The target is a putative gamma-glutamylcyclotransferase from Pseudomonadota, possibly a single domain of it: MSTYSVFTYGTLQVPVVMHAVTGKELKPVAATLVGYQCFKFREKTFPGIIKNSTCTIDGMLYRNIDQQTLERIDQFEDVAYERCMLDVQVGDKTEQAFVYVTRDEYRKWLSDEEWDLVEFEREHLEKYLKRIAGL

The starting binder is a nanobody, numbered sequentially along its chain rather than by an antibody scheme: QVQLQESGGGLVQAGGSLRLSCAASGTISDIIAMGWYRQAPGKEREFVATILIESFALYADSVKGRFTISRDNAKNTVYLQMNSLKPEDTAVYYCAVRIFDGGFKLYWGQGTQVTVSS

Backbone model:
Amino acid sequence: MSTYSVFTYGTLQVPVVMHAVTGKELKPVAATLVGYQCFKFREKTFPGIIKNSTCTIDGMLYRNIDQQTLERIDQFEDVAYERCMLDVQVGDKTEQAFVYVTRDEYRKWLSDEEWDLVEFEREHLEKYLKRIAGL
Amino acid sequence: QVQLQESGGGLVQAGGSLRLSCAASGTISDIIAMGWYRQAPGKEREFVATILIESFALYADSVKGRFTISRDNAKNTVYLQMNSLKPEDTAVYYCAVRIFDGGFKLYWGQGTQVTVSS
């Protein structure tokens, strides 16, 4: 069976969020995505990314994702994102991974506020988990 | 099919302790979350605690510091250790389990009575 890699820059970087979406306790490695900038969606607690050649995003790379798990992530990311195959940096090496990039028609819903993982974990994570885990 | 077996309820004096258990059996796929809700007479069902992974549990404010939720993945069992019990903790306690099974599915237990006397 084929396996895939997925780079995450938003809420799926949090291990318990990835578990809530996939049912798996996956262990990522730190990675970066060059040429993109991460913004918060207006009135939301989650982000989207758009191209910006002067920017780099820190995130997490999940390797060895099976087809079922990828489908669960696809269902979670929903309509605002397009899954793209992009190069990500892991230390000195380049690896290809799927990345969920904001669709053009949804760019107008992005704010000019950069998304902050620490703020999300501190202020929004509990409500977010209750909503997506359905408890 | 998933069945939930709750145990550990009963009558206890204020300040005492109880430990609730809920074992999931049947065709079990990936378990997303296990938790407890409670319902006192004449009140709406309210959240008590949930555990998603060993290192991440959520609690209602009214029980923080007194109740501890844990899970044993090998047994597909969730536990609720209830300490420093108060009369206002009196309720039927319901186990809830969310399982990924072709989609997200939520299963409820039949409930176990906890009565805390003053």

The site is largely helical. One stretch of the target presents V16, H19 and A20 and leads into a loop bearing K24 and E25. Another runs from L125 to A133 and ends in the loop residues G134 and L135, while R72 comes from a separate helical segment. The nanobody meets this surface with all three CDRs and some framework residues. All structures and outcomes described here are computed, and none has been measured. Each design is compared with the incumbent, the best design up to that point.

The first design, I32T in CDR1, is a poorer predicted binder. The binder's I32 lies against the target's A20 and hydrogen-bonds to H19 through its backbone. With threonine, the model finds no reliable binding arrangement. Threonine has the same backbone, so the loss probably comes from its smaller, more polar side chain.

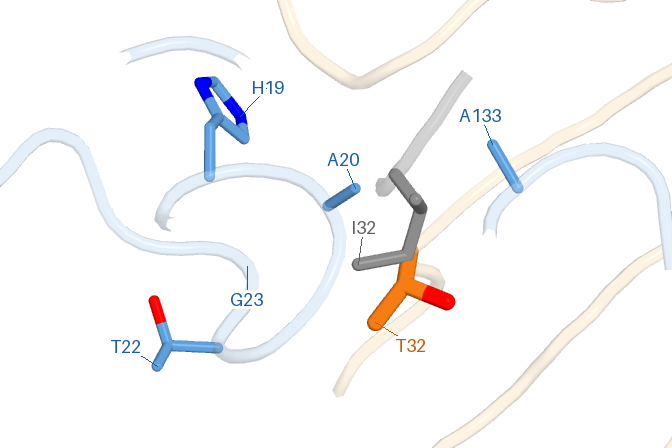
I32T near the target's H19 and A20, with the old side chain gray, the new one orange and target residues blue. The close-ups each come from a single predicted structure, whose polar contacts are dashed; some don't hold up in repeat predictions, and the text doesn't count them.

With I53T in CDR2, the nanobody is less likely to bind, by the model. I53 rests on the target's V16, H19 and E25, whereas the threonine variant cannot be placed with confidence. A hydroxyl seems a poor replacement for nonpolar bulk here.

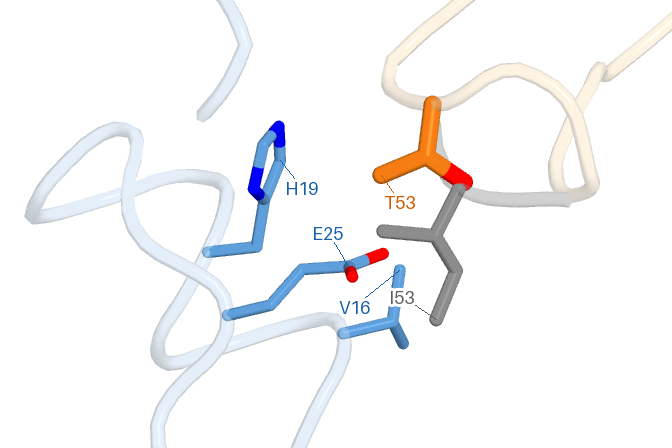
I53T beside the target's V16, H19 and E25.

Combining L58I in CDR2 with F104Y in CDR3 brings a predicted gain. Isoleucine lies against the target's E126 and K130, as leucine does. F104 only grazes the target's A20 and V21, but tyrosine adds a hydrogen bond to the backbone of A20. The binder's R98 also trades packing on A133 for a hydrogen bond to the backbone of G134. Neither substitution can be credited alone, and both are carried forward.

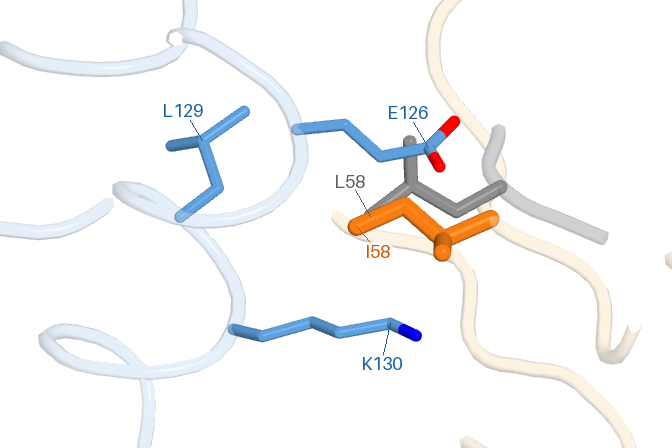
L58I beside the target's E126, L129 and K130.

The design with F56Y in CDR2 is expected to be a stronger binder, and it becomes the incumbent. Both rings cover the target's V16, L125 and L129, a nonpolar patch suited to an aromatic side chain. The contacts are unchanged and do not explain why the hydroxyl helps.

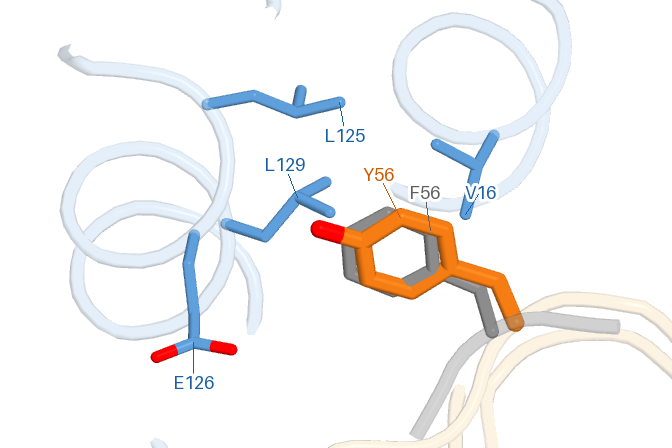
F56Y with the target's V16, L125, E126 and L129.

On making Y104L, the modelled interface improves, and leucine is kept. In the incumbent, Y104 hydrogen-bonds to the target backbone at A20 and V21, while leucine merely brushes I132. The contacts do not account for the gain, but evidently those hydrogen bonds are dispensable.

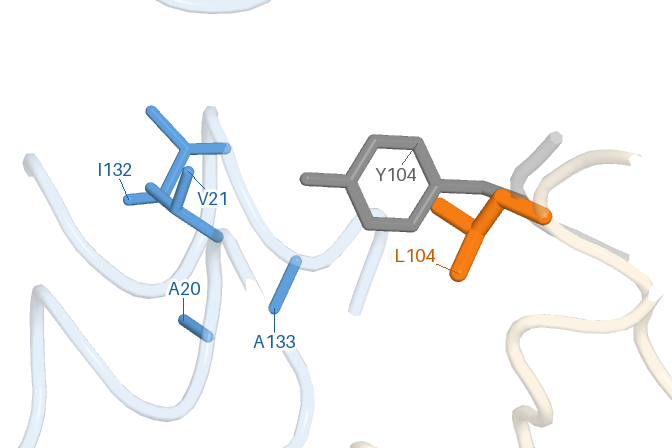
Y104L near the target's A20, V21 and I132.

L52F in CDR2 leaves predicted binding about the same, so the incumbent stays. L52 touches the target's V16 and makes a backbone hydrogen bond to H19. Phenylalanine loses that bond but spreads over V16, A20, L129 and A133, and the binder's R98 lets go of G134. The wider packing may simply offset these losses.

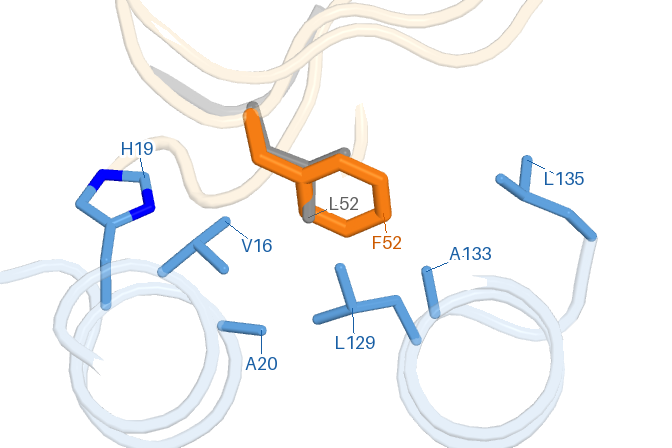
L52F among the target's V16, H19, A20, L129 and A133.

Together, D30E in CDR1 and E54L in CDR2 cause a large predicted loss. Glutamate keeps aspartate's salt bridges to the target's K24 and R72 but not its packing on G23 and K24. E54 has no stable partner, and leucine only skims the target's P15 and E25. The binder's F47 and F100 gain contact with K130 and G23 respectively, but its I32 and L52 lose their backbone hydrogen bonds to H19. This suggests that the loops have shifted, though either substitution could be responsible.

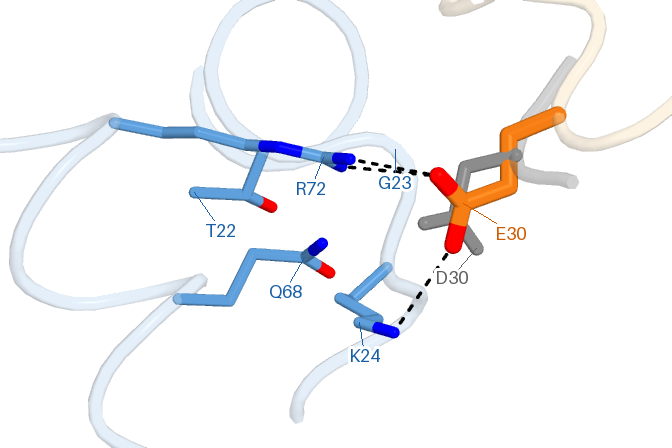
D30E near the target's G23, K24 and R72.

The L52V design is expected to be a much weaker binder. Valine touches the target's L129 but gives up leucine's contacts with V16 and H19. The binder's F47 picks up K130, while its D30 separates from K24 and its I32 loses the bond to H19. A shorter side chain in CDR2 apparently unsettles CDR1 as well.

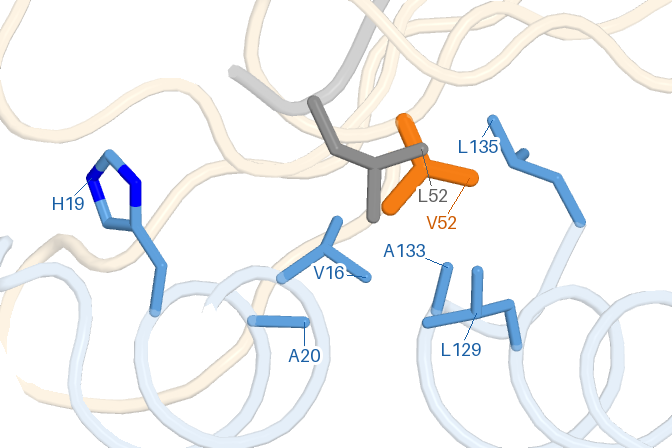
L52V with the target's V16, H19 and L129.

I31L in CDR1 gives a poorer predicted binder. Isoleucine is only in glancing contact with the target's H19 and G23, and leucine with H19 alone. So small a difference explains little, and the cause may lie in the shape of the loop itself.

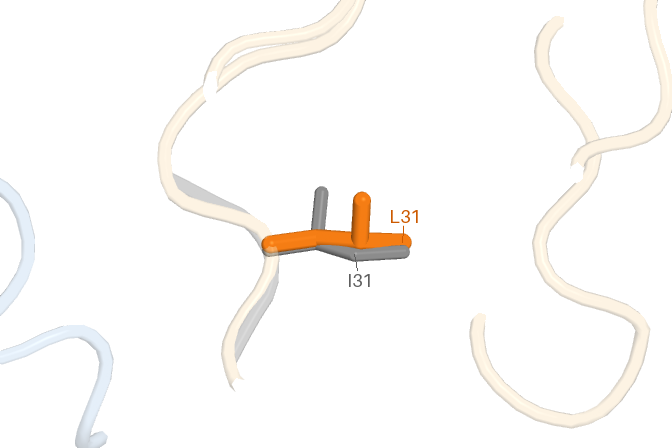
I31L, with no target residue close enough to be drawn.

With L52N, the modelled interface deteriorates sharply. Leucine's contacts with the target's V16 and H19 give way to a complex with no dependable pose. Asparagine is close to leucine in shape, so the likely problem is a polar amide in nonpolar surroundings.

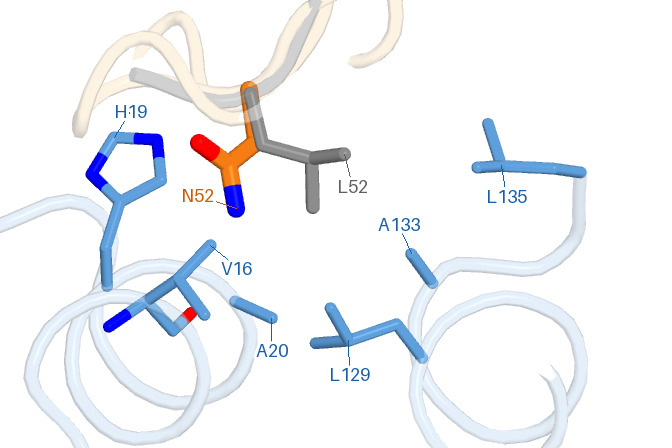
L52N laid onto the earlier design's pose, near the target's V16, H19, A20 and L129.

Y56V makes the nanobody far less likely to bind, by the model. Tyrosine spans the target's V16, L125 and L129, but valine reaches only V16, and the binder's D30 stops packing against K24. Nonpolar character seems insufficient without the reach of a ring.

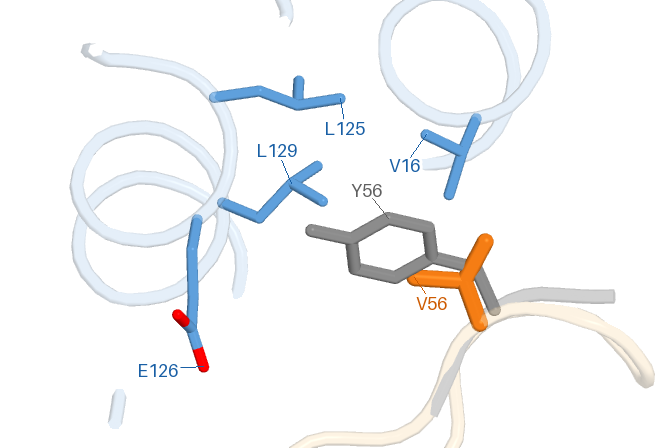
Y56V facing the target's V16, L125 and L129.

A large predicted loss follows the pairing of A33I in CDR1 with I53Y. In the incumbent, A33 touches the target's L135, and I53 touches V16, H19 and E25. With both enlarged, no convincing complex emerges. Crowding is plausible, but it cannot be assigned to either position.

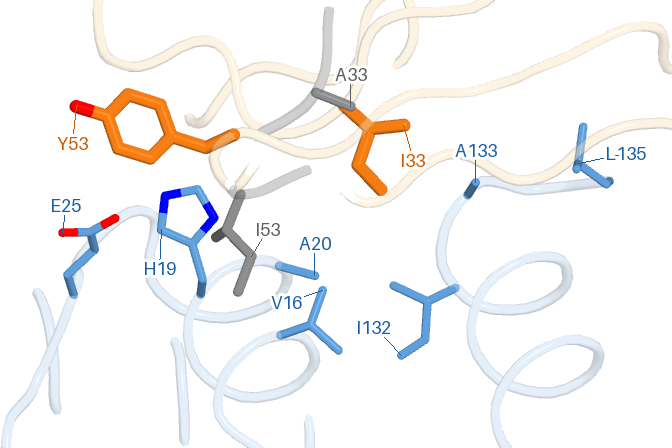
I53Y and A33I with the target's V16, H19, E25 and L135.

F100D in CDR3 yields a much poorer predicted binder. F100 lies against the target's R72, and although aspartate could in principle pair with arginine, the model settles on no reliable pose. A broad ring probably suits this spot better than a short, charged group.

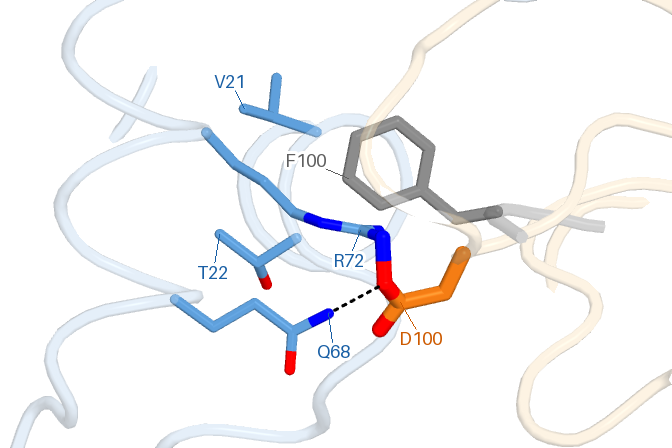
F100D near the target's V21, T22 and R72.

The design with I53L is expected to bind more weakly. Leucine meets the same target residues as isoleucine, V16, H19 and E25, yet the binder's I32 and L52 both lose their backbone hydrogen bonds to H19. Since threonine also fares worse, this position seems to need isoleucine's shape as well as its nonpolar bulk.

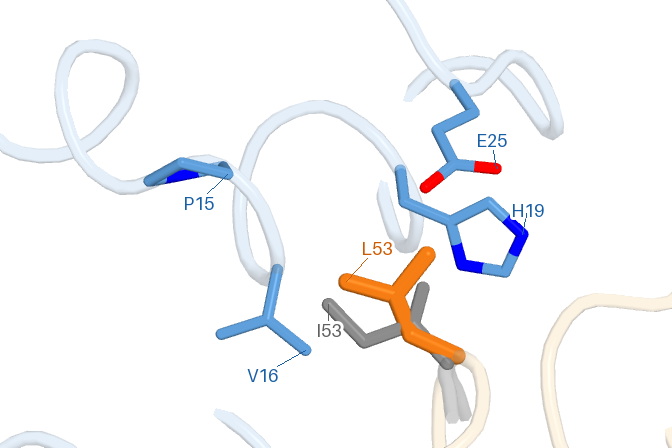
I53L beside the target's V16, H19 and E25.

Y56S produces a large predicted loss. Serine is too small to replace the ring across the target's V16, L125 and L129, and the binding arrangement becomes uncertain. As with valine, the likely cause is an uncovered nonpolar patch, for which keeping a hydroxyl does not compensate.

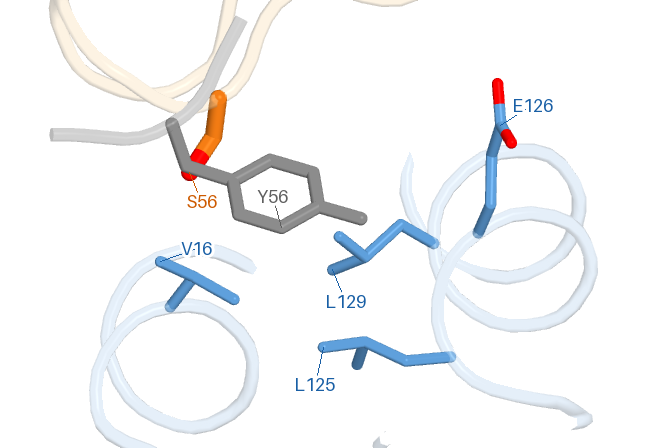
Y56S facing the target's V16, L125 and L129.

Under L52M, the modelled interface deteriorates. Methionine keeps the target's V16 and adds L129 and A133, but lacks leucine's backbone bond to H19. Phenylalanine also lacks that bond and holds level, so methionine's flexible chain may fill the space less well than a ring.

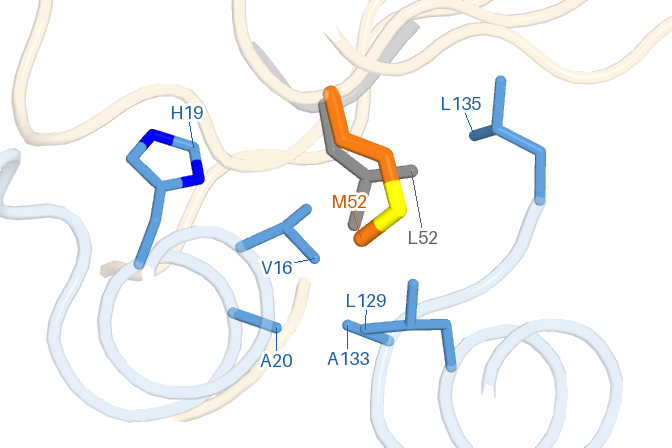
L52M among the target's V16, H19, L129 and A133.

L106R in CDR3 gives a better predicted binder and is carried forward. Leucine has no lasting contact with the target, whereas arginine hydrogen-bonds to the backbone of G134, taking over as the binder's R98 loses contact with that residue. The long side chain may be better placed to serve this loop, and it also replaces a nonpolar group that was doing no evident work at the interface.

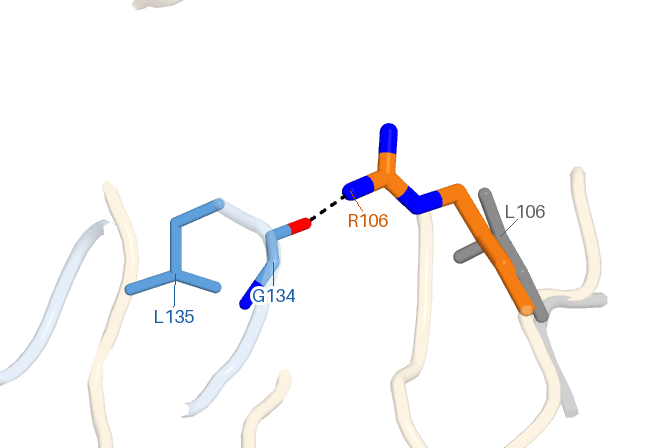
L106R near the target's G134 and L135.

On its own, E54L is less likely to bind, by the model. Unlike glutamate, leucine packs against the target's P15. The binder's I32, however, exchanges its backbone bond to H19 for simple packing, and its D30 no longer packs on G23 and K24. The new contact appears to come at the expense of CDR1. This substitution may therefore explain part of the earlier loss alongside D30E.

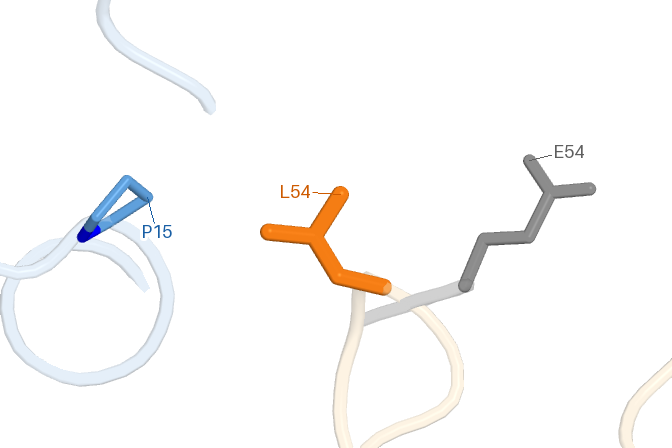
E54L beside the target's P15.

The best design overall carries F56Y, L58I, F104L and L106R. It is expected to be a much stronger binder than the starting nanobody, and its interface is modelled with confidence.

Its sequence is: QVQLQESGGGLVQAGGSLRLSCAASGTISDIIAMGWYRQAPGKEREFVATILIESYAIYADSVKGRFTISRDNAKNTVYLQMNSLKPEDTAVYYCAVRIFDGGLKRYWGQGTQVTVSS

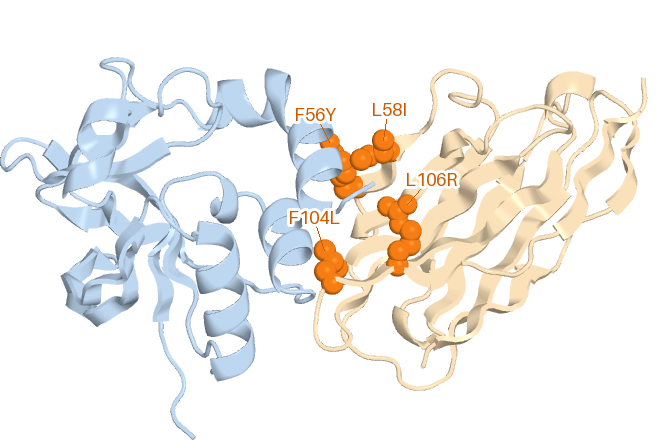
The final complex, with the target pale blue, the binder pale orange and the side chains that differ from the start as orange spheres.

Against this target, the predictions favor a closely fitted nonpolar CDR2. Binder position 56 needs an aromatic ring, preferably tyrosine, over the target's V16, L125 and L129. Position 52 takes leucine or phenylalanine, and 53 prefers isoleucine. In CDR1, the binder's I32 sits on A20 and its D30 pairs with K24 and R72. In CDR3, phenylalanine at 100 covers V21, T22, G23 and R72, leucine is preferred to tyrosine at 104, and arginines at 98 and 106 bond to the target backbone at A133 and G134.

The predictions disfavor small or polar replacements at binder positions 32, 52, 53, 56 and 100, enlarging 33 and 53 together, and leucine at 31 or 54. Extra contacts do not by themselves make a better predicted binder, particularly when they cost the backbone hydrogen bonds to the target's H19.